# A helical minibinder against a Galerina marginata lectin domain

The binder covers a surface made mostly of loops, where lysines, an arginine and aspartates lie among a few hydrophobic side chains. This surface belongs to a ricin B lectin domain-containing protein from Galerina marginata. All structures and binding outcomes here are computed predictions, with no experiment behind them.

Target sequence: MSLAPGIYLIRNRKTGFYIVPNNKTSSGDLVTTIKIGDQVPKEAKLTVSVDRTGVYTIESDSNLSVADSGKTDKNGKRYLEWQEGDYQWSIKAASTGLWNIKLVNDPKFAADNFTIGRNVILVENGDASETRWEFVSSG

Starting binder, 92 residues: LSEYYAGFSRAELEAELEYYQYVLAQLDAQSQVLRDQIRILNKRFVAAIDDGDDAEQDKLMAQLQQLAKQLEVVQDKIIFPVRIINAVKENL

Modelled complex:
Amino acid sequence: MSLAPGIYLIRNRKTGFYIVPNNKTSSGDLVTTIKIGDQVPKEAKLTVSVDRTGVYTIESDSNLSVADSGKTDKNGKRYLEWQEGDYQWSIKAASTGLWNIKLVNDPKFAADNFTIGRNVILVENGDASETRWEFVSSG
Amino acid sequence: LSEYYAGFSRAELEAELEYYQYVLAQLDAQSQVLRDQIRILNKRFVAAIDDGDDAEQDKLMAQLQQLAKQLEVVQDKIIFPVRIINAVKENL
Repeated sequence: MSLAPGIYLIRNRKTGFYIVPNNKTSSGDLVTTIKIGDQVPKEAKLTVSVDRTGVYTIESDSNLSVADSGKTDKNGKRYLEWQEGDYQWSIKAASTGLWNIKLVNDPKFAADNFTIGRNVILVENGDASETRWEFVSSG
Repeated sequence: LSEYYAGFSRAELEAELEYYQYVLAQLDAQSQVLRDQIRILNKRFVAAIDDGDDAEQDKLMAQLQQLAKQLEVVQDKIIFPVRIINAVKENL
């Protein structure tokens, strides 16, 4: 099963938190997650695109892409950032209704960093619930 | 909850709607203040990573964690007025 392109809310299975850019987000800013009550901010609606080879991009309403920063914090956590341009991901079904977001050529998976900072990091274990994401169609 | 409002007059429903829309607006404003504060600290956190400043990273992580908890509380508080507003609208 493959993820259809569209506009989604992207929610973490473990935390229930959503990937939401701030309305003043610029290139190089951390990709973060927040709790959303029952009122969804418009910037939480992310555009998921796929090319003919099955490779995905995830973009904000200001056309910044979710990307690997290539950088780590003092605790060795490699974090994601918003970048200009298209950053490519492998998005694969992990179980019914749940997806991994993985680097195309590396076994590193996007995970909610539920212990510090409320940001998205890359981890090597794709089986953990923090690497499982729901893509909720938003029109 | 919608059943609770079934006995309200239109004037009573409109007063409820106005009040809870005001409550929601205040919570949304609080949420936005916290999100702006988190954004500013996140930029400093990235700068601390670039500078190799471990102590600043630790300080900012603690501050960000506290703000995230405050935002979570505000987001929890939003649930009730949104549900009330929806229930009132179903009866108008």

Helices 2 and 3 of the binder face the target. Each variant is compared with the reference, the best design so far. Target residues are always labelled as such; all others are the binder's.

## I49R + D76A

I49 in helix 2 packs against target D73 and Y79, while D76 in helix 3 forms a salt bridge with target K35. The variant is a far poorer predicted binder, with no reliable pose. Losing either the hydrophobic contact or the charge pair could be responsible.

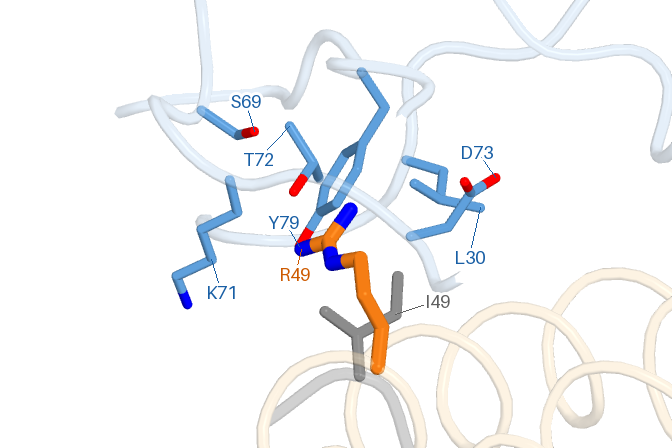
I49R laid onto the earlier design's pose near target K71, D73 and Y79, with the old side chain gray, the new one orange and target residues blue. Here and below, any dashes link polar atoms that lie close in one sampled model; the text goes by what most predictions agree on, which may be fewer bonds.

## D36T

D36 in helix 2 only grazes target N22 and K24. Threonine here gives a poorer predicted binder. It makes no lasting contact, and the backbone of neighbouring R35 loses its hydrogen bond to target N22. A negative charge near target K24 may help, or the β-branched threonine may suit the helix less well.

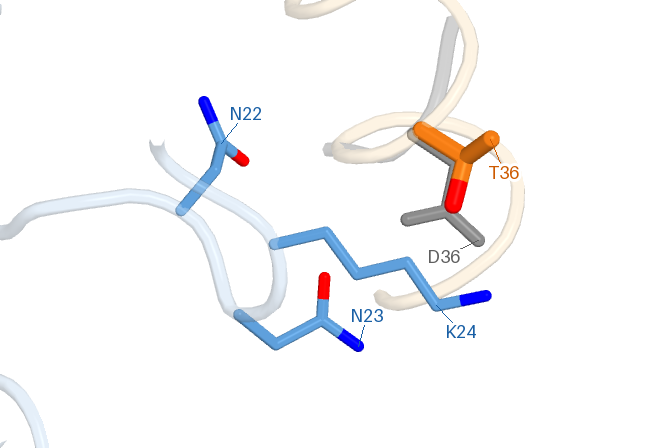
D36T beside target N22, N23 and K24.

## R35M + K43H

Both positions lie in helix 2. R35 hydrogen-bonds to target P21 and N22, rests on target I34 and pairs with target E43. K43 hydrogen-bonds to target S26 and pairs with target D29. Together the mutations make a much poorer predicted binder that cannot be placed with confidence. Methionine and a mostly neutral histidine probably cannot replace these charged donors, though their separate costs are unknown.

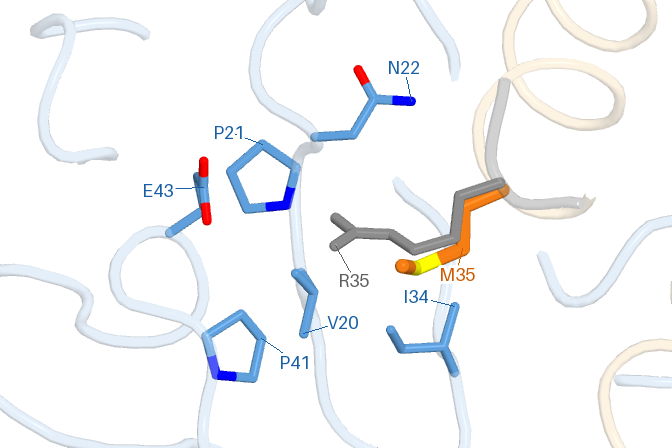
R35M with target P21, N22, I34 and E43.

## Q57N + I79M

In helix 3, Q57 lies against target K74 and hydrogen-bonds to its backbone, and I79 touches target D38. This variant is also a far poorer predicted binder, without a trustworthy pose. Asparagine may be too short to reach that backbone, but the methionine could equally be at fault.

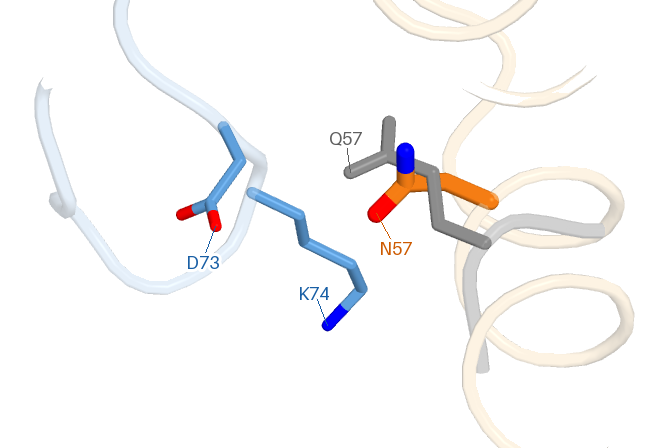
Q57N next to target D73 and K74.

## I79L

Here I79, the contact with target D38, changes alone. The result is a poorer predicted binder. Leucine touches target G37 as well as D38, and V82 gains a contact with target Q39, so the contacts do not explain the decline.

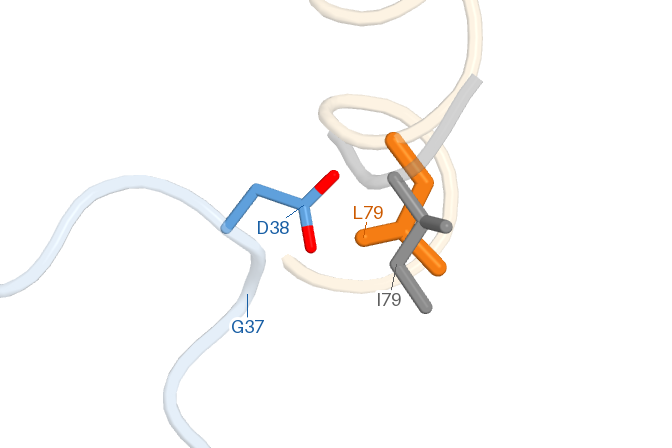
I79L near target G37 and D38.

## E72D

E72 in helix 3 rests against target F17. Shortening it by one carbon yields a better predicted binder, which becomes the reference. D72 packs against target K35 and forms a salt bridge with target R118. Elsewhere, F45 gains contact with target Y79, R39 shifts from target N22 toward D29, and K43 loses its hydrogen bond to target S26. The carboxylate likely fares better beside basic residues than against an aromatic ring.

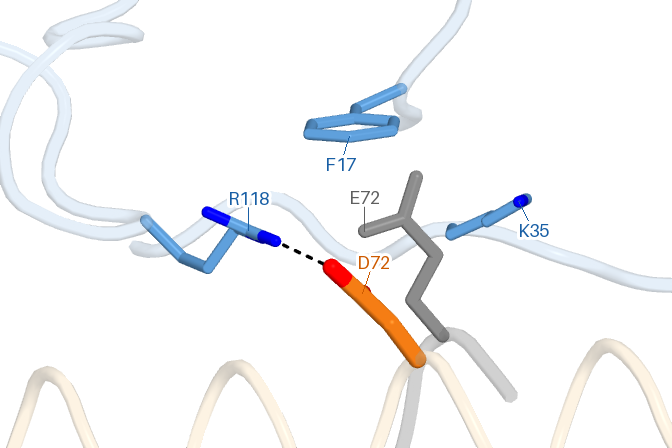
E72D among target F17, K35 and R118.

## R35I + D54Q

R35 hydrogen-bonds to the target P21 backbone and packs against target N22 and I34, while D54 in helix 3 touches target K74. The pair makes a far poorer predicted binder, and no dependable pose emerges. Isoleucine has no side-chain donor, a plausible cause, although D54Q also removes a charge near a lysine.

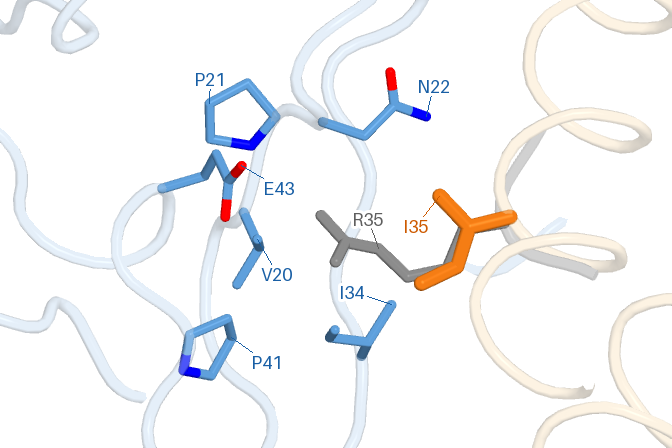
R35I with target P21, N22 and I34.

## A47Q

A47 in helix 2 has no stable contact with the target. The variant is a comparable predicted binder, and the reference stays. Glutamine makes no lasting contact either, presumably because this position lies outside the interface.

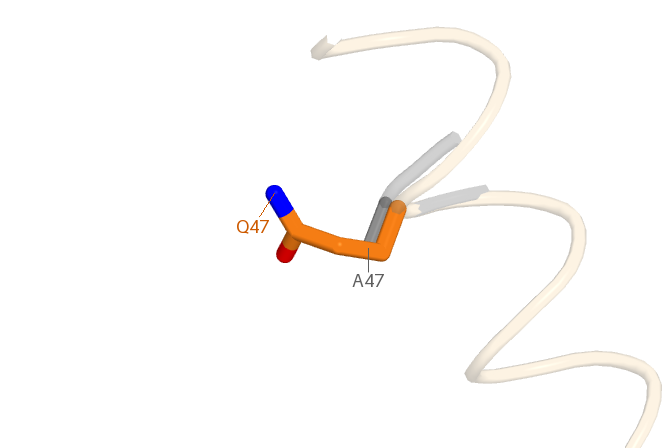
A47Q, with no target residue close enough to draw.

## D54M

D54, which lies against target K74, now changes alone. The variant is neither a better nor a poorer predicted binder and is set aside. Methionine keeps that contact while others reshuffle. The charge at 54 seems dispensable, which points toward R35I as the costlier half of the earlier pair.

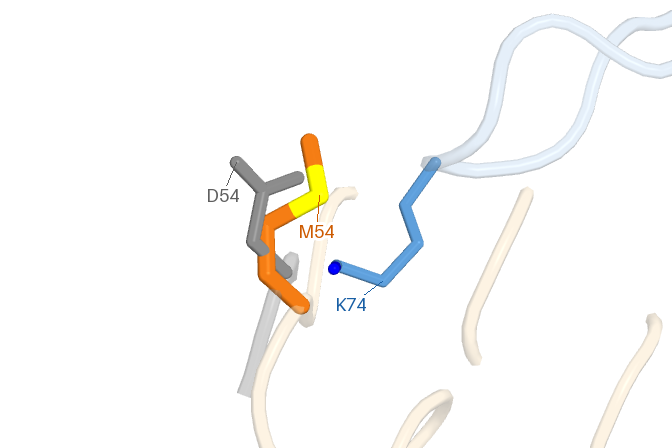
D54M beside target K74.

## F45P

F45 in helix 2 packs against target D73 and Y79. With proline, the design is a much poorer predicted binder and has no credible pose. Proline removes the aromatic ring and lacks the backbone NH that a helix relies on, so both packing and fold may suffer.

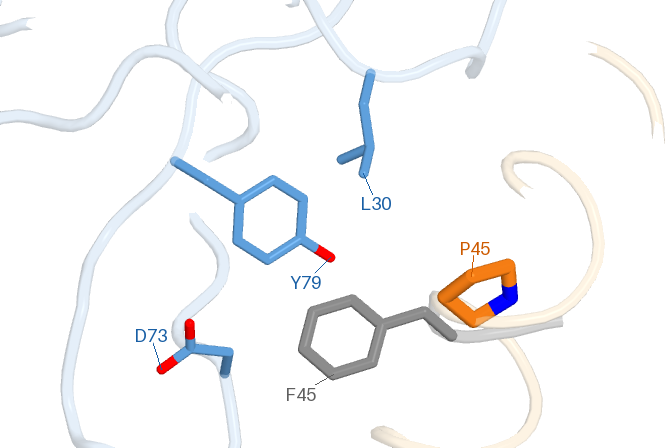
F45P near target L30, D73 and Y79.

## V88I

V88, late in helix 3, makes no persistent target contact. Isoleucine leaves an equivalent predicted binder and is not kept. It too stays clear of the target, so the extra carbon probably has nothing to act on.

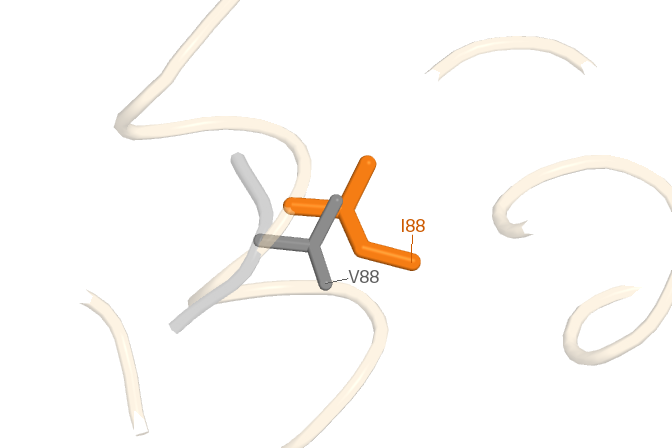
V88I, with no target residue within drawing range.

## K43R + Q75E

K43 forms a salt bridge with target D29. Q75 in helix 3 packs against target K35 and hydrogen-bonds to the target G37 backbone. This variant is a better predicted binder, and both mutations join E72D in the reference.

R43 keeps the salt bridge and adds hydrogen bonds to target S26 and the target S27 backbone. E75 hydrogen-bonds to the target K35 backbone and pairs with target R118, while R35 loses its backbone hydrogen bond to target N22. Arginine's additional donors and a second acid at target R118 are both plausible gains, but neither is tested alone.

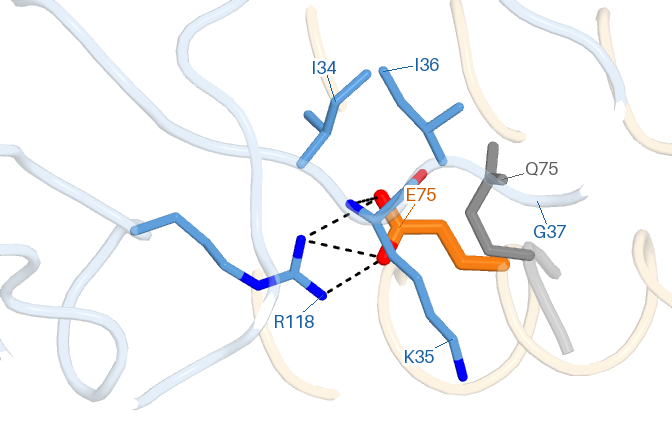
Q75E with target K35, G37 and R118.

## R35L + Q65E

R35 now hydrogen-bonds to the backbone of target V20 and P21 and packs against target N22 and I34. Q65 in helix 3 just brushes target T115 and G117. A far poorer predicted binder results. L35 and E65 each make only glancing contacts, R39 loses its salt bridge with target D29, and I49 and D50 stop packing against target K71. Helix 2 appears to loosen along its length.

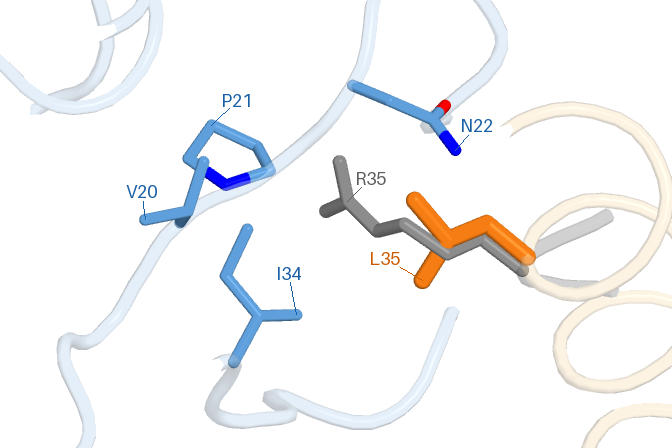
R35L, from the double mutant, near target V20, P21, N22 and I34.

## R35L

The same arginine, with its hydrogen bonds to target V20 and P21, is replaced alone. The variant is a poorer predicted binder, though by less than the double mutant, suggesting that Q65E adds a cost there. Leucine still packs against target I34 but makes no hydrogen bonds. Hydrophobic contact seems insufficient at 35, consistent with the methionine and isoleucine variants.

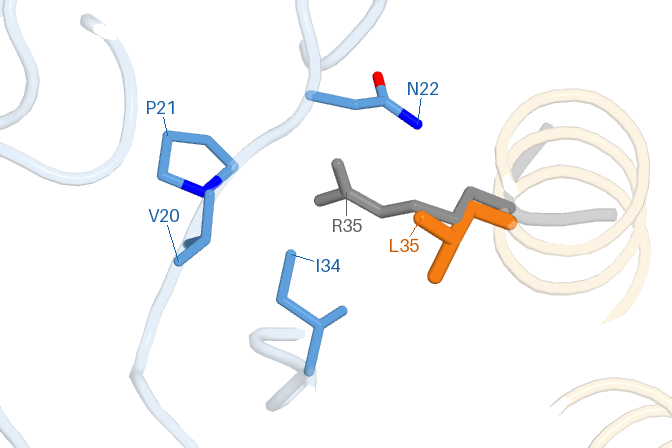
R35L alone, near target V20, P21, N22 and I34.

## M61D + V88I

M61 in helix 3 packs against target D73 and I116, and V88 remains off the interface. As a predicted binder, the variant is about level with the reference, which stands. D61 retains only the target I116 contact, and I88 makes none. I49 gains contact with target Y79, perhaps offsetting the loss.

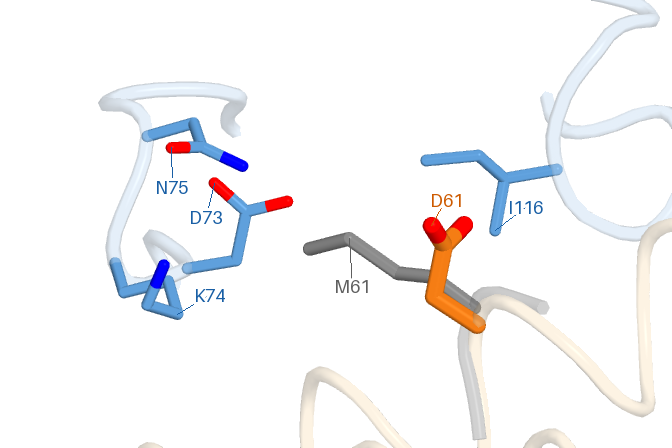
M61D, from the double mutant, beside target D73 and I116.

## M61D

M61, lying against target D73 and I116, changes by itself. Again the outcome is a similar predicted binder, and the mutation is not kept. Aspartate scarcely reaches target I116, so the methionine's packing probably contributes little.

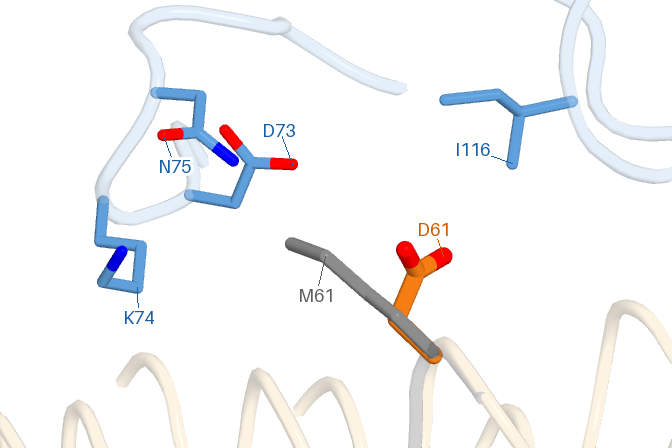
M61D alone, beside target D73 and I116.

## The final design

The best design carries K43R + E72D + Q75E. It is a far better predicted binder than the start, with a confidently modelled interface.

Final sequence: LSEYYAGFSRAELEAELEYYQYVLAQLDAQSQVLRDQIRILNRRFVAAIDDGDDAEQDKLMAQLQQLAKQLDVVEDKIIFPVRIINAVKENL

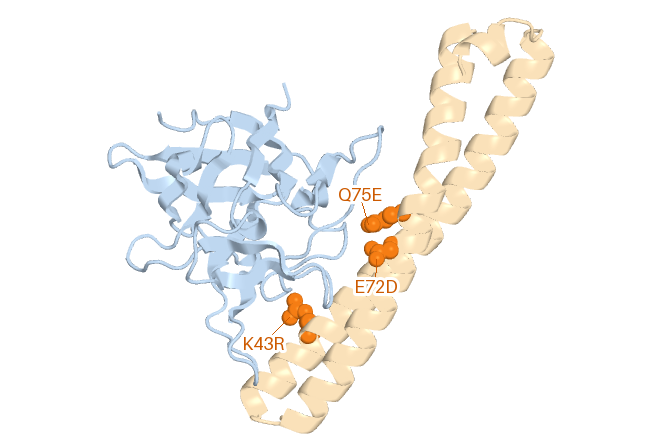
The final complex, with the target pale blue, the binder pale orange and the side chains that differ from the start as orange spheres.

## What this target wants from a binder

On helix 2, the predictions favor long, basic hydrogen-bond donors: R35 at the backbone of target V20 and P21, and R39 and R43 at target D29. D36 pairs with target K24 in the final model. F45, V46 and I49 supply hydrophobic packing around target L30, K71, D73 and Y79.

On helix 3, they favor acids facing basic residues: D72 and E75 at target R118, D76 at target K35, and D58 at target K74, whose backbone also hydrogen-bonds with Q57. Several of these roles rest on modelled contacts or paired mutations alone.

The predictions argue against hydrophobic replacements at 35, threonine at 36, proline at 45 and leucine at 79, where isoleucine is preferred. Positions 47, 54, 61 and 88 tolerate the single substitutions tried, with no predicted gain.